The target was the cytochrome b5 heme-binding domain of membrane-associated progesterone-binding protein 4 from Arabidopsis thaliana.

Target sequence: KRLFSAEELALYNGTDETLPILLGILGSVFDVTKGKFHYGSGGGYNHFAGRDASRAFVSGNFTGDGLTDSLQGLSSSEVKSIVDWRGFYSRTYTPVGKLV

Starting minibinder sequence: MSLEEAKEETEEKVEEIKEEVEEAEEEEDPEESRRKKQELLRRLAKFQAGIVLEMEEDEEEKNEIMEFMLDLMMEVISLILAGEEAQ

A model of the two together, with the target as the first chain:
């Protein structure tokens, strides 16, 4: 039911305190609002808020073009690492939708 | 490997990376400085993936080390961002 475009996801970046804070990994969207000390405005993890962070977990590029769901050129071990991180978020936070 | 050993190895790697971030920030060319810092984060990510692979047998320990590593990775990212804002 909850389908997010990248543009829609970006609205949930912690700047509007009336909205939840969302994060995308491998097509899944997670509500990380209970971690707002970290993911909210001013928090050390805020760069992930409202973004797809799939590739960044293995690339080290946390700029705008590095926050993407593209897996092009990644090795199977790198993809496994991103899958492991999605598993971590699934166990730690609430899945709320999918990216389109 | 034990959870305690994984945490110790991660802390040592992160300290090494933080020192190299400070060296990269001495680079006069901002694009080269950013490239060096991005490569350092990539090296940290690769190290972390290796740790996670070694801990696959225990889901609770795997989750705990991943939370620990995420916190430390974010300290490195925060250090990088703080250095960039100070300039």
């Amino acid at each position: 039911k909850r389908l997010f475009s990248a543009e829609e996801l970006a609205l949930y970046n912690g700047t509007d305190e009336t909205l939840p804070i969302l994060l995308g990994i491998l097509g899944s969207v997670f509500d990380v609002t209970k971690g707002k000390f970290h993911y909210g405005s001013g928090g050390g993890y805020n760069h992930f808020a409202g973004r797809d962070a799939s590739r960044a977990f293995v690339s080290g590029n946390f700029t705008g073009d590095g926050l993407t769901d593209s897996l092009q050129g990644l090795s199977s071990s790198e993809v496994k690492s991103i899958v492991d991180w999605r598993g971590f978020y699934s166990r730690t936070y609430t899945p709320v939708g999918k990216l389109v | 490997m034990s959870l305690e050993e994984a945490k110790e190895e991660t802390e040592e790697k992160v300290e090494e990376i933080k020192e190299e971030v400070e060296e990269a920030e001495e680079e006069e060319d901002p694009e080269e400085s950013r490239r060096k810092k991005q490569e350092l984060l990539r090296r940290l990510a690769k190290f972390q993936a290796g740790i996670v692979l070694e801990m696959e047998e225990d889901e609770e320990e795997k989750n705990e080390i991943m939370e620990f590593m995420l916190d430390l990775m974010m300290e490195v990212i925060s250090l990088i961002l703080a250095g960039e804002e100070a300039q």

Every structure and binding outcome described here came from computation, not from experiment.

## Design 1: V52R/M66W

In the starting binder, Val52 rested against the target's Asp84, and Met66 against its Asp84, Trp85 and Phe88. Mutating both made the design far less likely to bind, by the model. No reliable binding pose emerged, perhaps because the larger side chains could not fit against this target helix. The starting design remained the current lead.

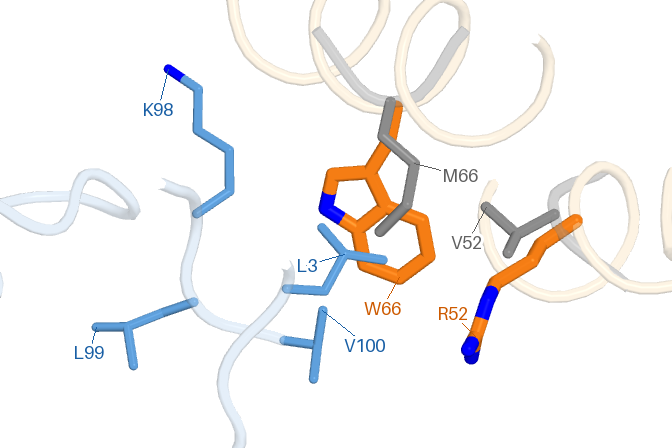
M66W and V52R, with the old binder laid onto the new pose near target Leu3, Lys98, Leu99 and Val100; old side chains are gray, new ones orange and target residues blue. These views use one predicted model apiece and draw its polar contacts as dashes; some don't hold up in repeat predictions, and the text doesn't count them.

## Design 2: K62R/M74K

On binder helix 3, Lys62 formed a salt bridge with target Asp84, while Met74 touched target Tyr45 and Phe48. Computed binding went down. Arg62 lacked the bridge and sat near the target's positive Arg91, while Lys74 hydrogen-bonded to target His38 and Tyr45. Those bonds may not have repaid the lost charge pair and the cost of partly burying a lysine.

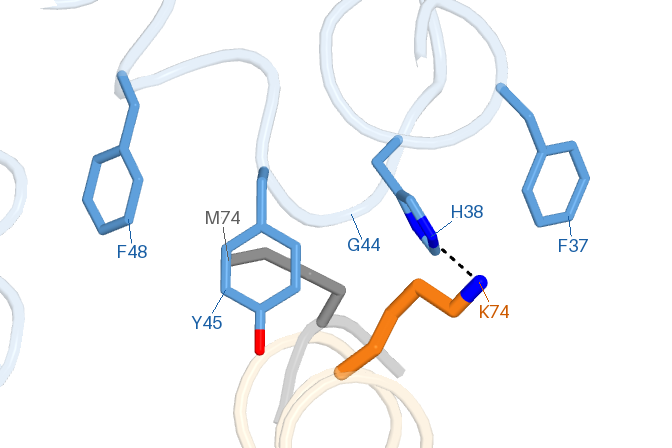
M74K beside target His38, Gly44, Tyr45 and Phe48.

## Design 3: F68H/M74A

The binder's Phe68 had no consistent partner, whereas Met74 lay against target Tyr45 and Phe48. This design ranked about level with the current lead and was not kept. Ala74 still reached Tyr45, and binder Asp71 gained a hydrogen bond to target His38, suggesting that a long side chain at 74 was dispensable.

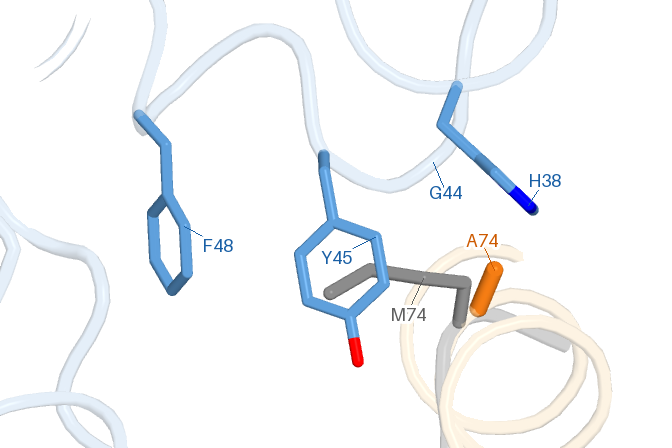
M74A with target His38, Gly44, Tyr45 and Phe48.

## Design 4: A45V/E67Q/L70F

Ala45, on binder helix 2, touched target Val58. On helix 3, Glu67 met target Phe88, and Leu70 met target Tyr45, Trp85 and Phe88. Together the mutations were expected to enhance affinity, and this became the current lead.

Val45 extended to target Gly60 and Phe62, Gln67 kept Phe88, and Phe70 traded Tyr45 for target Tyr89. Fuller nonpolar packing plausibly helped, though no single mutation could be credited.

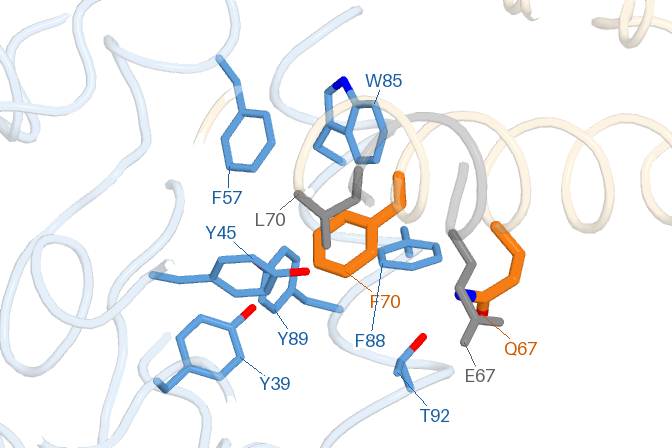
L70F and E67Q among target Tyr45, Trp85, Phe88 and Tyr89.

## Design 5: V45L/E56K

Binder Val45 contacted target Val58, Gly60 and Phe62. Glu56, in a binder loop, paired with target Lys80 while lying near the like-charged Asp84. The result was expected to be a weaker binder. Leu45 exchanged Gly60 for target Phe57, and Lys56 found no lasting partner. Either the charge reversal or the extra bulk could have been responsible.

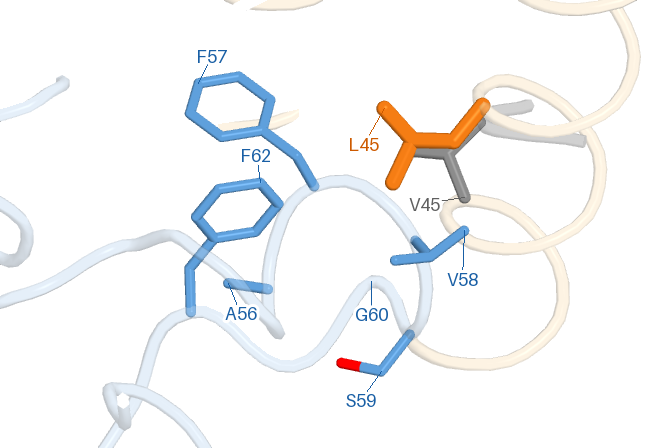
V45L near target Phe57, Val58, Gly60 and Phe62.

## Design 6: V45A/F70D/M74A

Binder Val45 sat on the target's Val58 patch, Phe70 on its Trp85, Phe88 and Tyr89, and Met74 on its Tyr45 and Phe48. Computed binding fell steeply, and the binder could not be placed with confidence. Since both alanines had been tolerated before, the likeliest cause was aspartate, whose charge is costly to bury among aromatic rings.

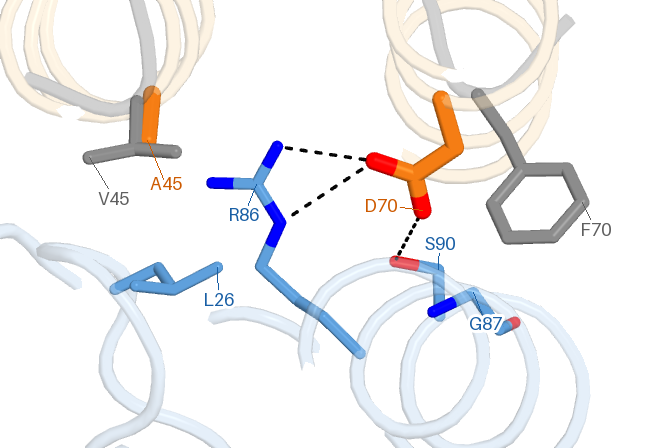
F70D and V45A, with the old binder overlaid on the new pose near target Leu26, Arg86, Gly87 and Ser90.

## Design 7: Q38P/Q48W/N63W

Binder Gln38 hydrogen-bonded to the target backbone at Ser59 and Gly60, Gln48 grazed target Trp85, and Asn63 hydrogen-bonded to target Arg91. The design ranked worse. Trp48 leaned on Trp85 and Trp63 on target Gly87, Phe88 and Arg91, but Pro38 only brushed Gly60. The added packing apparently did not offset the lost hydrogen bonds, and proline may also have strained helix 2.

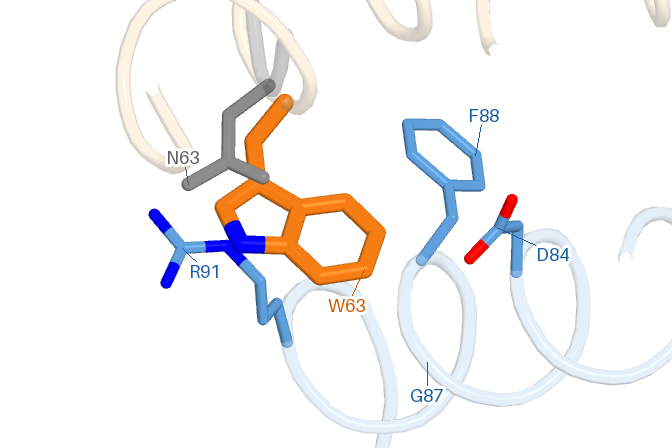
N63W alongside target Asp84, Gly87, Phe88 and Arg91.

## Design 8: R35E/Q67K

The binder's Arg35 made no persistent contact, and its Gln67 lay on target Phe88. Computed binding hardly moved, so the current lead stood. Glu35 stayed clear of the target and Lys67 kept the Phe88 contact, probably because lysine also has a carbon stem to lay against a ring.

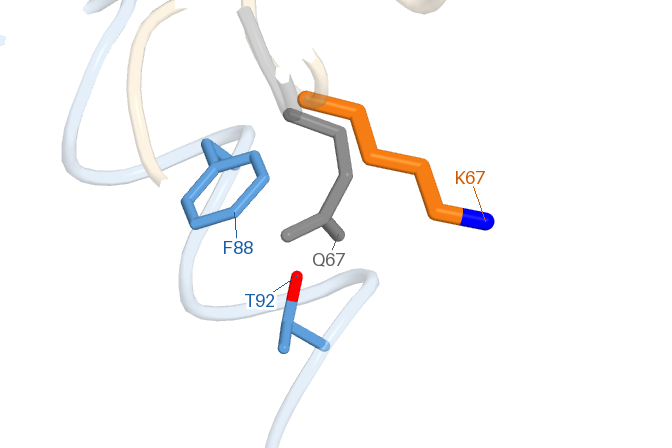
Q67K with target Phe88 and Thr92.

## Design 9: F70V/S78M

Binder Phe70 touched target Trp85, Phe88 and Tyr89, while Ser78, farther along helix 3, touched target Gly44. The design was more likely to bind, by the model, and became the current lead.

Val70 contacted target His38, Tyr45, Trp85 and Phe88, with a backbone hydrogen bond to Tyr45. Met78 stayed on Gly44, and binder Asp71 gained a hydrogen bond to His38. Valine may have let the helix settle toward the Tyr45 loop, although methionine's share was not isolated.

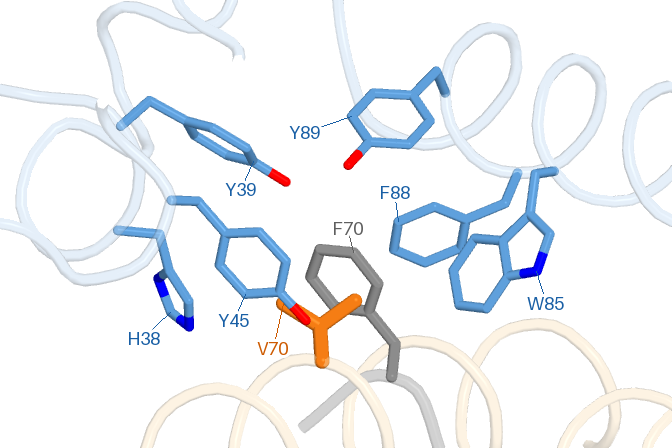
F70V amid target His38, Tyr45, Trp85 and Phe88.

## Design 10: L41H/A49M/M73L

The binder's Leu41 rested on target Gly60, Ala49 scarcely reached target Ser81, and Met73 lay against target Tyr45. This combination ranked far worse and gave no dependable pose. Added polarity at 41, crowding at 49 and branching at 73 were all possible causes, with no contacts to distinguish them.

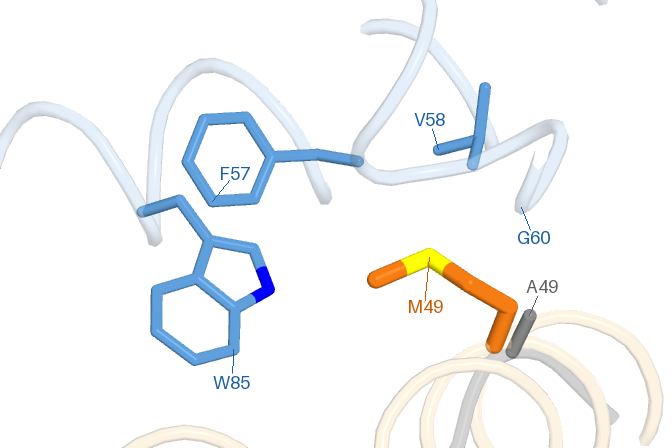
A49M, with the old binder superimposed on the new pose near target Phe57, Val58, Gly60 and Trp85.

## Design 11: E59W

Glu59, early in binder helix 3, formed a salt bridge with target Arg91. Replacing it was expected to reduce affinity. Trp59 lay against Arg91 without pairing with its charge, and binder Glu56 lost its bridge to target Lys80. This single mutation suggested that complementary charge served position 59 better than aromatic surface.

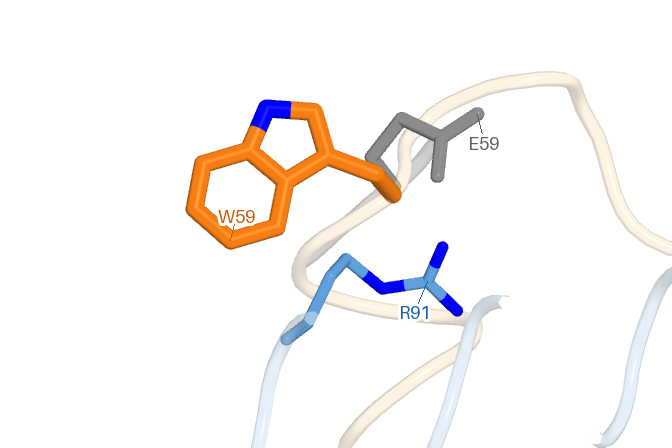
E59W next to target Arg91.

## Design 12: N63D

Binder Asn63 touched target Phe88 and hydrogen-bonded to target Arg91 and Thr92. Computed binding went up slightly, making this the current lead. Asp63 kept Phe88 and formed a salt bridge with Arg91. Aspartate adds charge with little change in shape, and losing the Thr92 bond may have limited the gain.

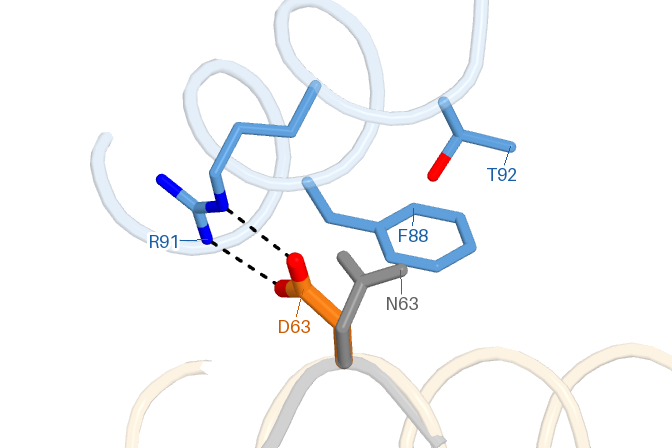
N63D beside target Phe88, Arg91 and Thr92.

## Design 13: D63N/Q67E/M73K

In the binder, Asp63 paired with target Arg91, Gln67 touched target Phe88, and Met73 touched target Tyr45. The design was expected to be a much weaker binder, and its placement was uncertain. Undoing the small gain at 63 seemed insufficient to explain this, which pointed to the new charge at 67, 73 or both.

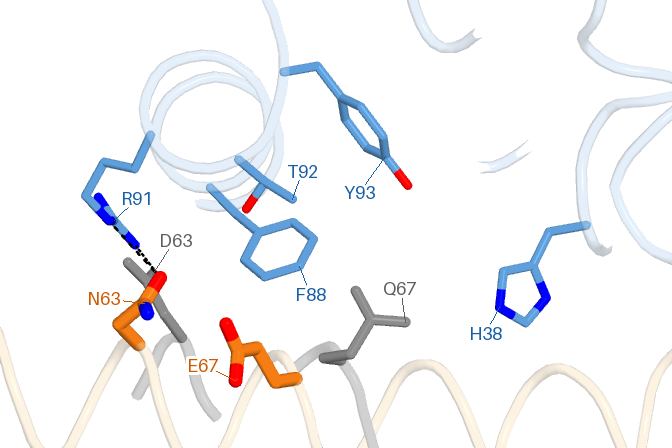
D63N and Q67E with target His38, Phe88, Arg91 and Thr92.

## Design 14: Q67E/M78S

These mutations restored starting residues at binder Gln67, which contacted target Phe88, and Met78, which contacted target Gly44. They were expected to reduce affinity greatly. Glu67 still met Phe88, but Ser78 no longer held Gly44. Lost packing or a negative charge beside the ring may have mattered, though the contacts did not explain so large a drop.

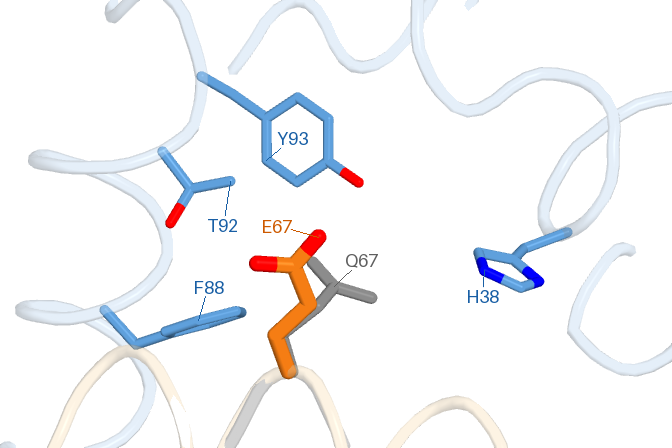
Q67E near target His38, Phe88, Thr92 and Tyr93.

## Design 15: Q48M/M73Q

Binder Gln48 skimmed target Trp85, and Met73 pressed against target Tyr45. By the model, the design was far less likely to bind. Met48 had no stable contact, Gln73 hydrogen-bonded to Tyr45, and binder Glu56 lost its salt bridge. A polar group may have been a poor substitute for methionine's packing, but position 73 was never changed alone.

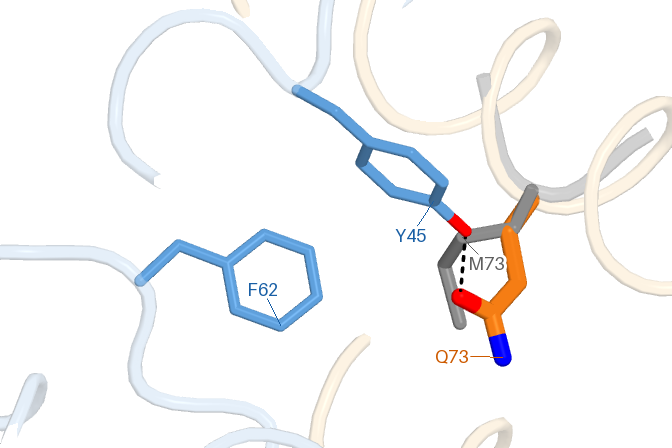
M73Q with target Tyr45 and Phe62.

## Design 16: M69Q

Met69, on binder helix 3, leaned on target Trp85. The ranking was essentially unchanged, and the mutation was not carried forward. Gln69 only grazed target Tyr45 and Trp85, and binder Glu56 again lost its bridge. New packing elsewhere, such as binder Leu41 on target Phe62, may have compensated.

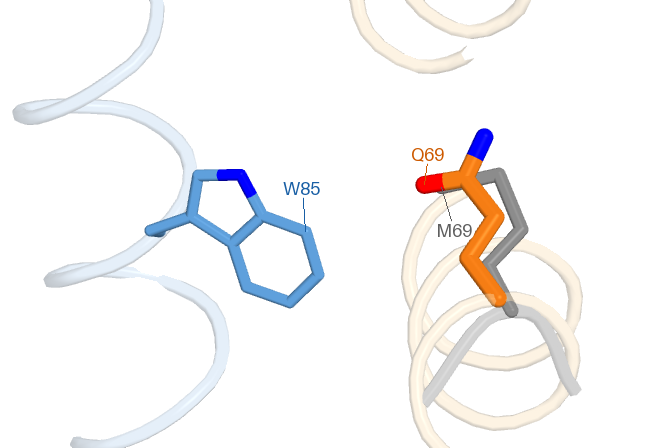
M69Q beside target Trp85.

## Design 17: E56A/D63N

The binder's Glu56 and Asp63 formed salt bridges with the target's Lys80 and Arg91, respectively. Computed binding went down sharply. Ala56 had no regular partner, while Asn63 kept target Phe88 and a hydrogen bond to Arg91. Each bridge had been absent before at little cost, so removing both acids together may have been what mattered.

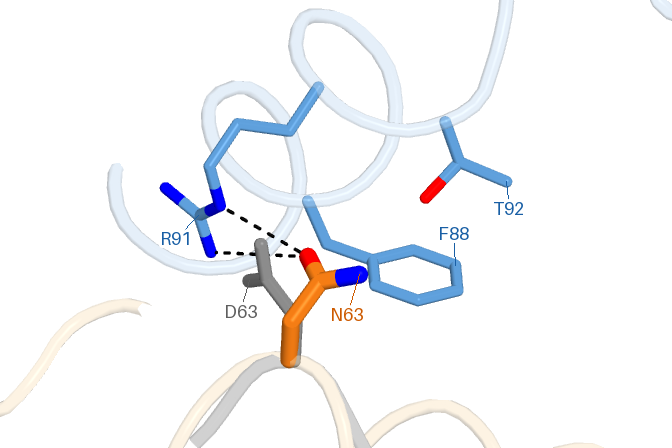
D63N alongside target Phe88, Arg91 and Thr92.

## Design 18: D63Q/M74A

Binder Asp63 touched target Phe88 and paired with target Arg91, while Met74 now spanned target Phe37, His38, Gly44 and Tyr45. The design was expected to be a stronger binder and became the current lead.

Gln63 lay against Phe88 and Arg91, hydrogen-bonding to the Phe88 backbone and target Thr92. Ala74 kept only Tyr45, while binder Val70 regained Phe88 and binder Leu81 reached target His47. Glutamine's reach and alanine's small size may have seated the helix better, but their effects were not separated.

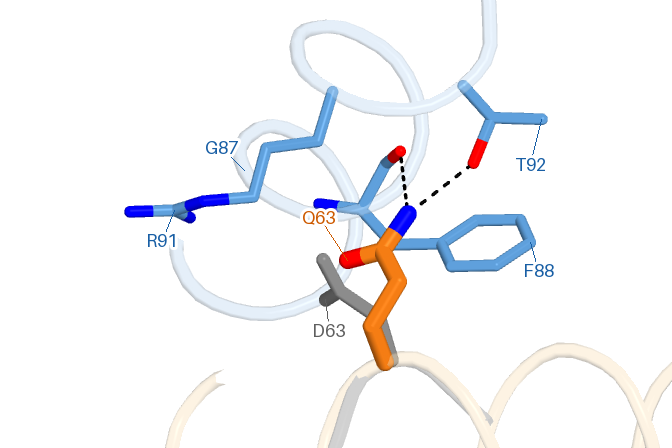
D63Q with target Gly87, Phe88, Arg91 and Thr92.

## What the predictions favored

Design 18 was the best overall and ranked far better than the start, carrying A45V/N63Q/E67Q/L70V/M74A/S78M.

Final sequence: MSLEEAKEETEEKVEEIKEEVEEAEEEEDPEESRRKKQELLRRLVKFQAGIVLEMEEDEEEKQEIMQFMVDLMAEVIMLILAGEEAQ

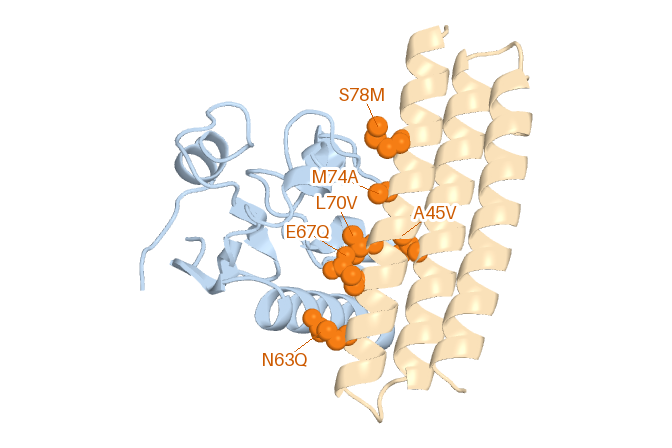
The whole final complex, with the target pale blue, the binder pale orange and side chains that differ from the start as orange spheres.

The predictions favored a nonpolar face on binder helix 3. Met66, Val70, Met73 and Ala74 covered the target's aromatic patch around Tyr45, Trp85 and Phe88, with Ile77 and Met78 on target Gly44. Compact side chains sufficed at 70 and 74, and helix 2 contributed valines at 45 and 52.

Around this core, the model favored polar partners: binder Gln38 for the target backbone, Gln63 and Gln67 beside target Phe88, and Asp71 for target His38. Binder Glu56 and Lys62 complemented target Lys80 and Asp84, and glutamate outranked tryptophan at binder position 59.

The predictions argued against added bulk at binder positions 52 and 66, charged or polar residues at 70 and 73, reverting 67 and 78 together, and removing both acids at 56 and 63. Each of these warnings came from combined mutations, so it applied more firmly to the combination than to any one residue.